The target is a WxcM-like domain-containing protein from Methanocalculus sp.

Target sequence: MDDICLKREKHIRDDGWLCELVSSKYSDEPFTGIHTYVVSVNPGCSRADHYHKKKEEWISITSGRVILSLEWVQGGRREEIVLDAESEGCRIIYIMPFVAHKIQNVSQGSSSIIVFSTMPEEEGDTIPYHIG

Starting binder: QKLTPRQKKLLALAAEIKAALASLGITEEQKKLAETDPESSAGFKNMAEDRVKDAEEYVKSGGDDEGELQNLVGRAKRFLKFAQEALEKENQ

The two are predicted to dock like this:
């Protein structure tokens, strides 16, 4: 897991928090040319349940709480990671090709995730895959 | 036929990555690992080779966007690095 996790500082104040995900202060910054979007997940819902043939993704939670499930489709490695926007730290999780992922909202409200991706959606790149 | 300066730079970098991939001392036994383990040296080498091909096709199609060119090189470099690290582990 530490091999796929980029750590970021979180600045917590009385009125909220701030996490700098992309900054020249980090030497592990891979994000030049990155396609970026936000995903919202309603209570009781999950998203993704697929893997990509070419796309790489880095994800970070921006609100709520999710369980990120990862399964390496050809090696059998599995990881479950709890991402909580209220946690003390801030993490970016790298998802390489052929790693299936599912994002399950476990909060009572909506959860949201920012995604940094190497490419926009391309036909044939996203393969449905059920993580049990 | 006429390449822009950015396209020429990308092709040169792609050629460097291709040469580095070809120079990896991956044995025939290690190549078989790619059939069952994409995170083997040969598995990552295959992914890196595919990303080099993607970069070459982008230029062939006339692509000249600086951000996309940097992204294409970055993808290939990441998998080359992964291949080198996996190979080192496999060789002890």
């Amino acid at each position: 897991m530490d091999d796929i996790c980029l750590k970021r500082e979180k600045h917590i104040r009385d009125d909220g928090w701030l996490c700098e995900l992309v900054s020249s202060k980090y030497s592990d910054e891979p994000f030049t040319g990155i396609h970026t979007y936000v995903v919202s997940v309603n209570p009781g819902c999950s998203r993704a349940d697929h893997y990509h043939k070419k796309k790489e993704e880095w994800i970070s939670i921006t609100s709520g709480r999710v369980i990120l499930s990862l399964e390496w489709v050809q090696g059998g490695r599995r990881e479950e990671i709890v991402l909580d926007a209220e946690s003390e730290g801030c993490r970016i999780i790298y998802i390489m090709p052929f790693v299936a992922h599912k994002i399950q909202n476990v909060s009572q409200g909506s959860s949201s995730i920012i995604v940094f991706s190497t490419m926009p959606e391309e036909e044939g790149d996203t393969i449905p895959y059920h993580i049990g | 036929q006429k390449l822009t300066p950015r396209q020429k730079k990308l092709l040169a970098l792609a050629a460097e990555i291709k040469a580095a991939l070809a120079s990896l001392g991956i044995t025939e036994e290690q190549k078989k690992l790619a059939e069952t383990d994409p995170e083997s040296s040969a598995g990552f080498k295959n992914m890196a080779e595919d990303r080099v091909k993607d970069a070459e096709e982008y230029v062939k199609s006339g692509g000249d966007d600086e951000g996309e060119l940097q992204n294409l090189v970055g993808r290939a470099k990441r998998f080359l690095k992964f291949a080198q690290e996996a190979l080192e582990k496999e060789n002890q």

All structures here are predicted, and every binding outcome is computed from them rather than measured.

The first mutant, with serine in place of the binder's Gln70 and threonine in place of Asn71, is worth a look because it is predicted to impair binding. Both positions lie on helix 4. Neither this mutant nor its parent, the starting design, docks convincingly, so there are no contacts to explain the loss.

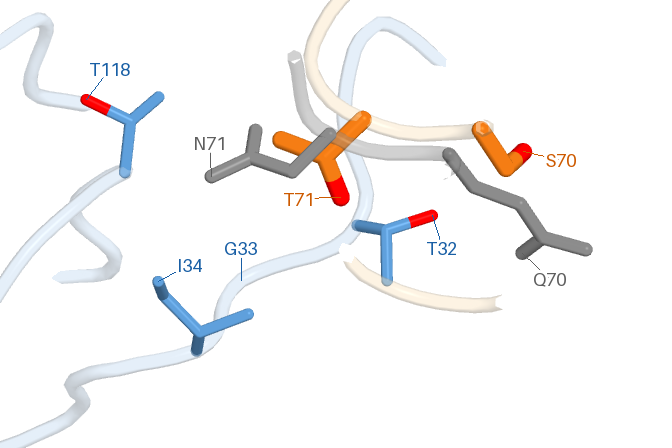
Serine and threonine in place of Gln70 and Asn71, with old side chains gray, new ones orange, and target Thr32, Gly33, Ile34 and Thr118 blue. Only one of the repeated predictions is pictured each time, with dashes for its possible hydrogen bonds; only those that persist from model to model count as bonds in the text.

As for phenylalanine in place of Asn71 alone, the mutant is expected to bind more loosely. Trading a small amide for an aromatic ring leaves the binder's placement uncertain, and the parent stays.

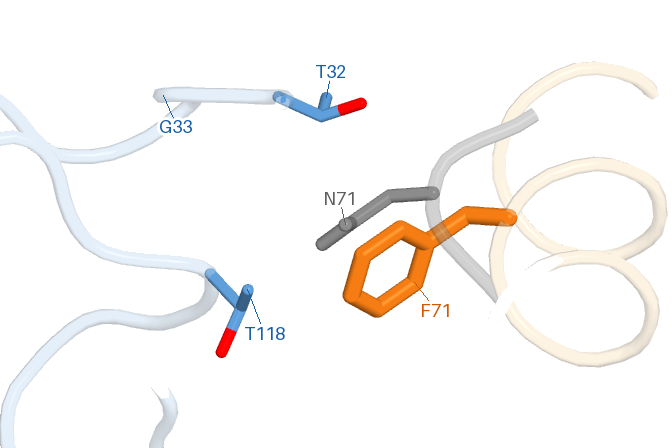
Phenylalanine in place of Asn71, with target Thr32, Gly33 and Thr118.

With asparagine in place of Arg78 and tryptophan in place of Phe82, the target is predicted to be bound less well than by the parent. Helix 4 loses a positive charge and gains a larger ring, but there is still no reliable complex to interpret.

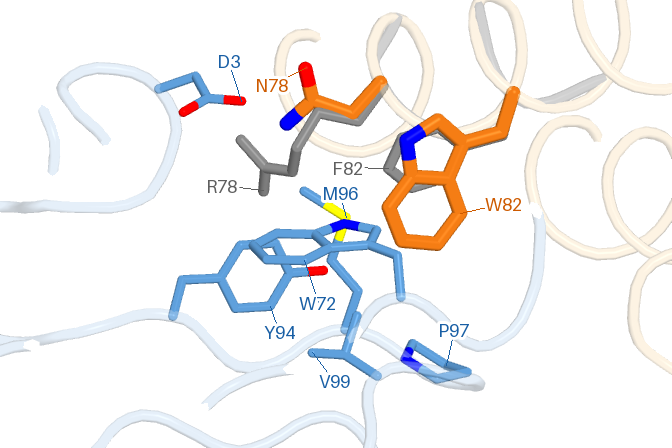
Asparagine and tryptophan in place of Arg78 and Phe82, with the parent overlaid on the new pose and target Trp72, Tyr94 and Met96.

Phenylalanine in place of Arg75 is computed to be unfavorable. This ring on helix 4 also fails to settle the binder on the target, and the mutation is dropped.

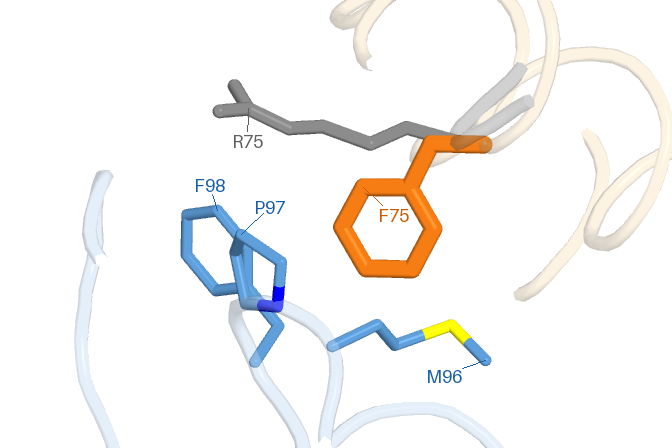
Phenylalanine in place of Arg75, with the parent overlaid on the new pose and target Met96, Pro97 and Phe98.

Phenylalanine in place of Gly43 deserves attention because it greatly improves predicted binding. The binder now docks in a well-defined way, with the new ring on helix 3 against target Phe98. Glycine has no side chain to bury and favors helices poorly, so the gain plausibly comes from aromatic packing, perhaps helped by a steadier helix. This mutant becomes the parent.

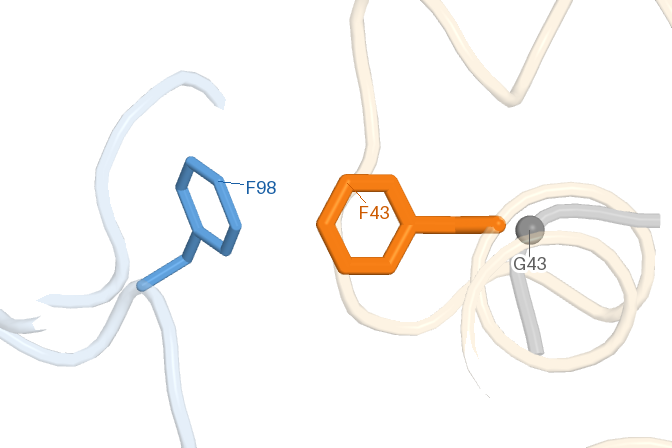
Phenylalanine in place of Gly43, with target Phe98.

Turning to leucines in place of Glu35 and Glu39, the modelled binding is far looser. On helix 2, Glu35 only grazes target Gln74, and its replacement makes no lasting contact. In the loop, Glu39 lies against target Trp72 and forms a salt bridge with target Arg77, though it also sits near the like charge of target Asp3. Leucine keeps only the tryptophan contact. Losing the salt bridge without gaining packing may be the cost, but the two mutations cannot be separated.

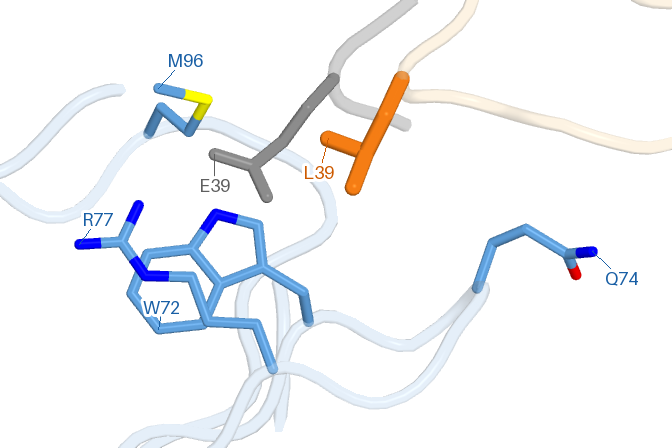
Leucine in place of Glu39, with target Trp72, Gln74, Arg77 and Met96.

With tyrosine in place of Phe82, the binder is expected to hold the target less well than the parent does. Either ring rests against target Tyr94, so the contacts do not explain the difference. Possibly the added hydroxyl sheds water without finding a partner.

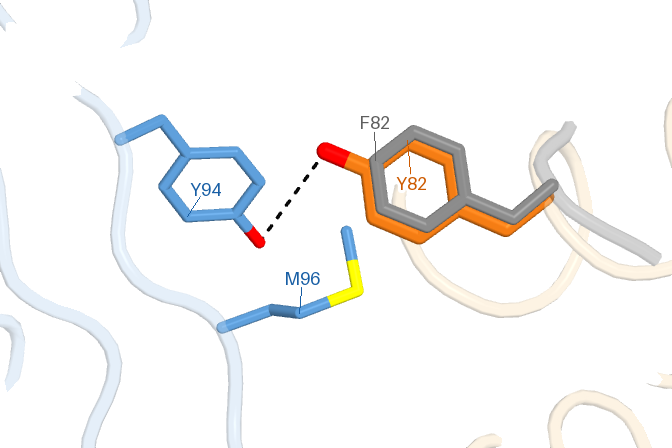
Tyrosine in place of Phe82, with target Tyr94 and Met96.

Glycine in place of Ala34, together with lysine in place of Phe44, is predicted to be strongly unfavorable. Helix 2 loses Ala34's light touch on target Gln74, and helix 3 loses Phe44's packing against target Met96. The binder shifts, making new contacts with target Gln74 and Phe98, while its Pro38, Met47 and Asp54 let go of target Gly75, Pro97 and Lys54, respectively. A charge facing methionine and a glycine loosening the helix could both contribute.

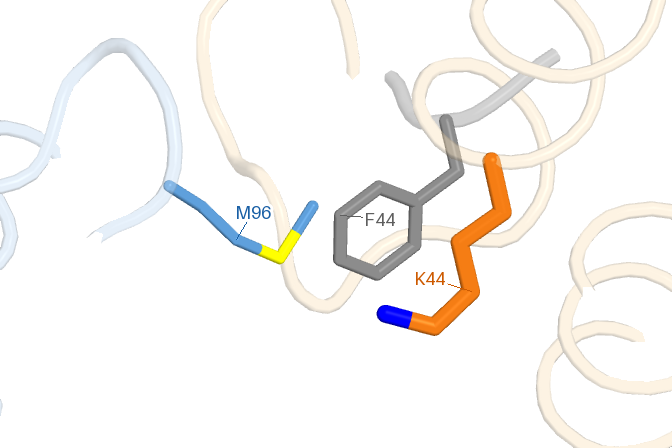
Lysine in place of Phe44, with target Met96.

Phenylalanine in place of Glu39, with alanine in place of Glu88, merits a look because it improves computed binding. The glutamate's salt bridge to target Arg77 goes, as does its proximity to target Asp3, and the ring spreads across target Trp72, Gly75, Met96, Phe98 and Val99. The binder's Pro38 moves from target Trp72 and Gly75 onto Phe98. Position 88, on helix 4, has no stable contact either way, so filling this hydrophobic patch is the likelier explanation, though it is not tested alone. Both mutations are carried forward.

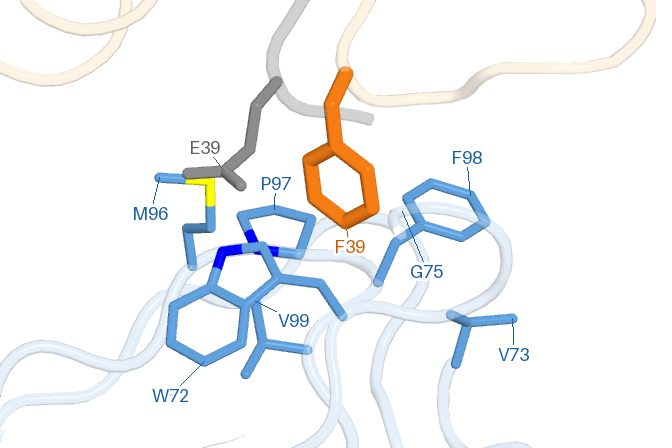
Phenylalanine in place of Glu39, with target Trp72, Gly75, Met96, Phe98 and Val99.

As for alanine in place of Gly67 and glutamine in place of Glu68, the mutant is predicted to bind much more loosely. On helix 4, position 67 loses a faint contact with target Thr32, and position 68 gains an equally faint one with target Ile34. Such small changes do not account for so large a loss.

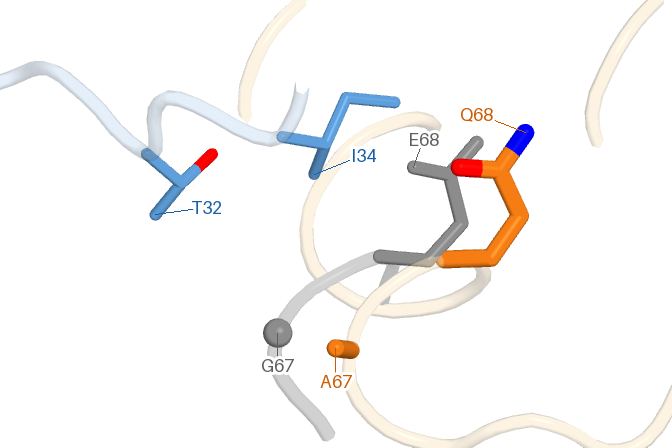
Alanine and glutamine in place of Gly67 and Glu68, with target Thr32 and Ile34.

After histidine goes in place of Phe43 and glutamate in place of Phe44, the target is expected to be bound far less well. In the parent these two rings cover target Phe98 and Met96, whereas the mutant can no longer be placed with confidence. Polar side chains presumably suit this greasy surface poorly.

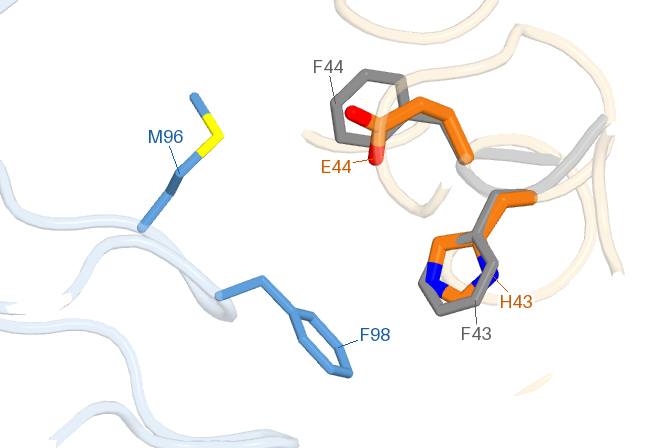
Histidine and glutamate in place of Phe43 and Phe44, overlaid on the parent's pose, with target Met96 and Phe98.

Glutamine in place of Arg75, along with methionine in place of Phe79, is modelled as favorable. Arg75 leans on target Thr118, whereas the glutamine hydrogen-bonds to the backbone of target Lys54 and to target Glu56, against which it also packs. Met79 only brushes target Glu56, Tyr94 and Pro97, giving up Phe79's firmer contact with Glu56 and Pro97. Elsewhere on helix 4, Glu68 gains packing and a hydrogen bond with target His35, and Asn71 a hydrogen bond with target Thr32. The pair seems to seat the helix better against these polar groups, and both mutations enter the parent.

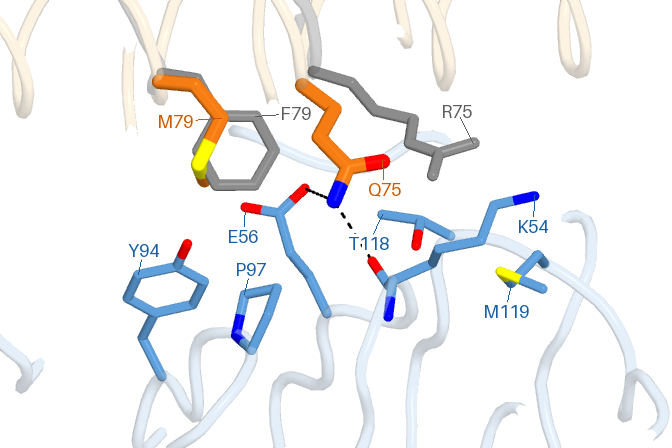
Glutamine and methionine in place of Arg75 and Phe79, with target Lys54, Glu56, Tyr94, Pro97 and Thr118.

Tyrosine in place of Phe44, with leucine in place of Glu68, is worth noting because it weakens predicted binding. Tyr44 only skims target Met96, where phenylalanine packs properly. Leu68 just reaches target Gly33, losing the glutamate's packing against target Ile34 and His35 and its hydrogen bond to the histidine, which a hydrocarbon side chain cannot make. Either loss could be responsible.

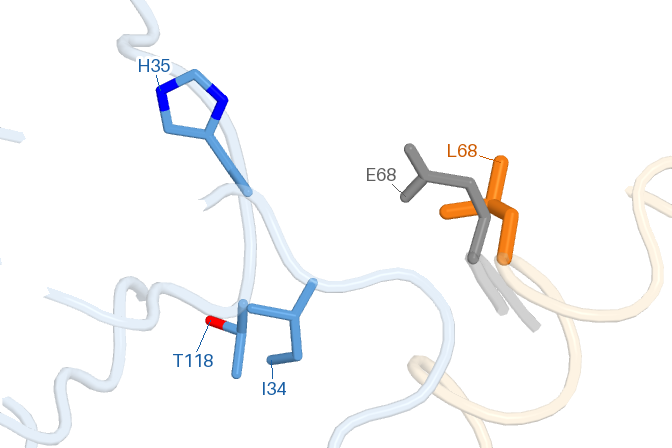
Leucine in place of Glu68, with target Ile34, His35 and Thr118.

In the case of methionine in place of Phe39 and histidine in place of Phe82, the computed binding is looser. Met39 keeps target Trp72 and Phe98 but loses Gly75, Met96 and Val99, while His82 keeps target Met96 but loses Tyr94. The binder's Glu68 also leaves target Ile34 and His35. New packing against target Gln74 and Glu56 apparently does not make up the difference.

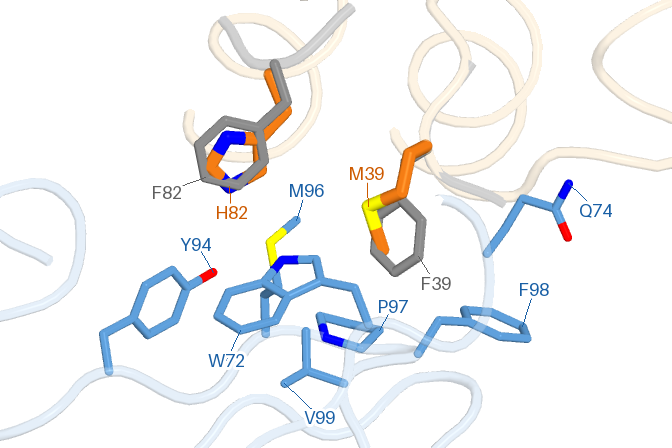
Methionine and histidine in place of Phe39 and Phe82, with target Trp72, Tyr94, Met96 and Phe98.

With lysine in place of Glu68 and tyrosine in place of Arg78, binding is predicted to fall far below the parent's. Arg78 normally forms a salt bridge with target Glu56, hydrogen-bonds to the backbone of target Pro30 and lies against target Trp58, a combination tyrosine cannot supply. Lysine meanwhile reverses the charge beside target His35. The mutant has no dependable docking, and either change might be the cause.

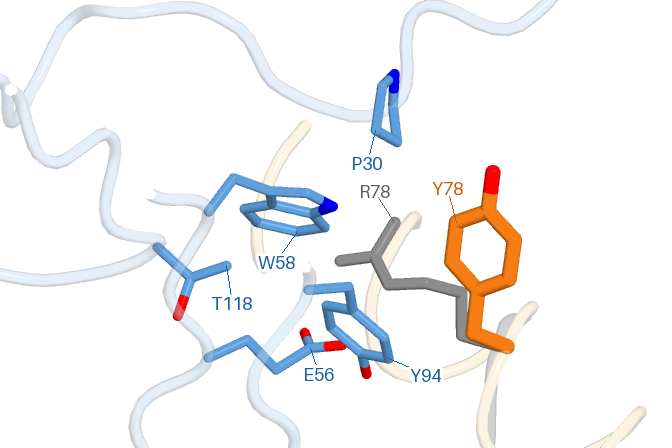
Tyrosine in place of Arg78, overlaid on the parent's pose, with target Pro30, Glu56 and Trp58.

Threonine in place of Asn71, plus asparagine in place of Gln75, is computed to be very unfavorable. Asn71 hydrogen-bonds to both target Thr32 and the backbone of target Thr118, while threonine bonds only to the Thr32 backbone. Asn75 settles on target Thr118 and loses the bonds to target Lys54 and Glu56, perhaps because it is one methylene too short. The binder's Glu68 also parts from target His35, suggesting that these polar contacts depend on one another.

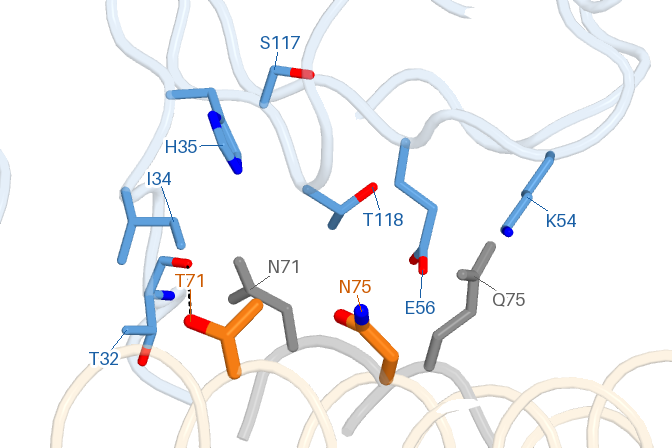
Threonine and asparagine in place of Asn71 and Gln75, with target Thr32, His35, Lys54, Glu56 and Thr118.

Alanine in place of Pro38, with glutamine in place of Arg78, deserves a look because it severely impairs modelled binding. The mutations remove the proline that rests on target Phe98 and the charge that pairs with target Glu56, and the binder's position becomes uncertain. A floppier loop, the missing salt bridge or both may be to blame.

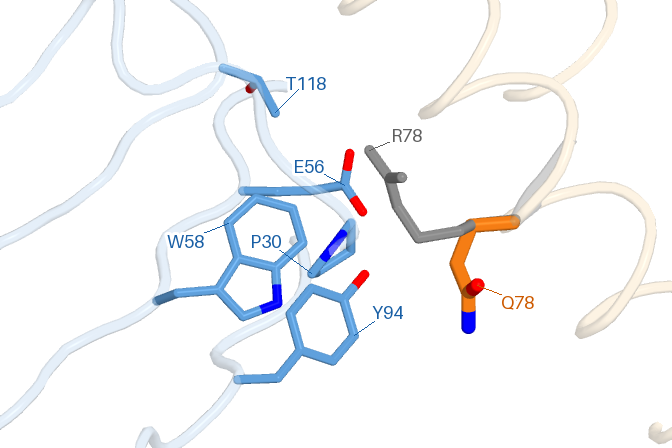
Glutamine in place of Arg78, overlaid on the parent's pose, with target Pro30, Glu56 and Trp58.

As for histidine in place of Asp37 and isoleucine in place of Phe39, the mutant is expected to bind more loosely. Loop position 37 grazes target Gln74 either way. Ile39 retains only target Trp72 from the patch that phenylalanine covers, and the binder's Glu68 again loses target Ile34 and His35. A branched aliphatic side chain seems unable to stand in for the broad ring, and the parent is kept.

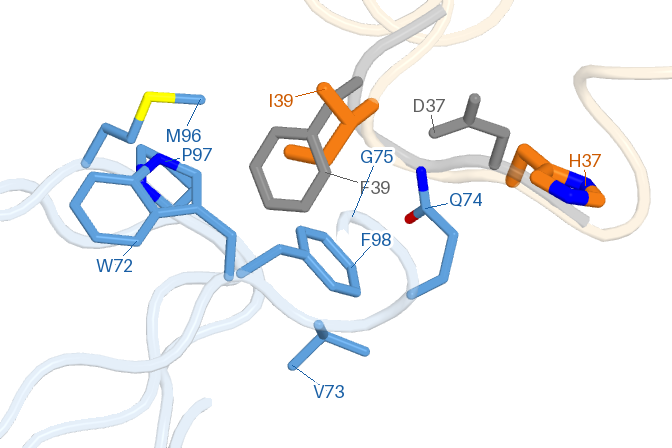
Histidine and isoleucine in place of Asp37 and Phe39, with target Trp72, Gln74, Met96 and Phe98.

The best design carries phenylalanines in place of Glu39 and Gly43, glutamine in place of Arg75, methionine in place of Phe79 and alanine in place of Glu88. Its interface is confidently modelled, and it is predicted to bind far better than the start.

Final binder: QKLTPRQKKLLALAAEIKAALASLGITEEQKKLAETDPFSSAFFKNMAEDRVKDAEEYVKSGGDDEGELQNLVGQAKRMLKFAQEALAKENQ

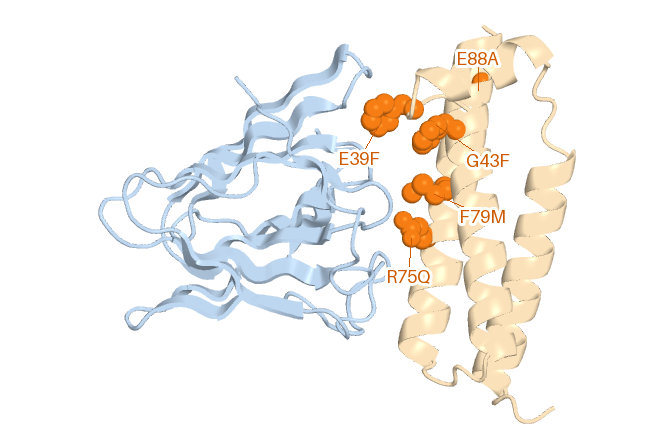
The final complex, with the target pale blue, the binder pale orange and the side chains that differ from the start as orange spheres.

The predictions favor, first, hydrophobic cover for the target's Trp72 and its stretch from Tyr94 to Val99. The binder's Phe43, against target Phe98, is the one gain traced to a single mutation. Phe39 spans the patch more fully than leucine, isoleucine or methionine, while the binder's Pro38, Phe44, Met47 and Phe82 extend the cover. Plain phenylalanine is preferred at 82, where even tyrosine costs predicted binding.

Second, they favor polar side chains of suitable reach along helix 4: glutamate at 68 for target His35, asparagine at 71 for target Thr32 and Thr118, glutamine at 75 for target Lys54 and Glu56, and arginine at 78 for target Pro30, Glu56 and Trp58. Most of this evidence comes from paired mutations, so the individual preferences are inferences. On that footing, the predictions argue against polar or charged replacements at binder positions 43 and 44, aliphatic ones at 39, shortening Gln75, and removing the charge of Glu68 or Arg78.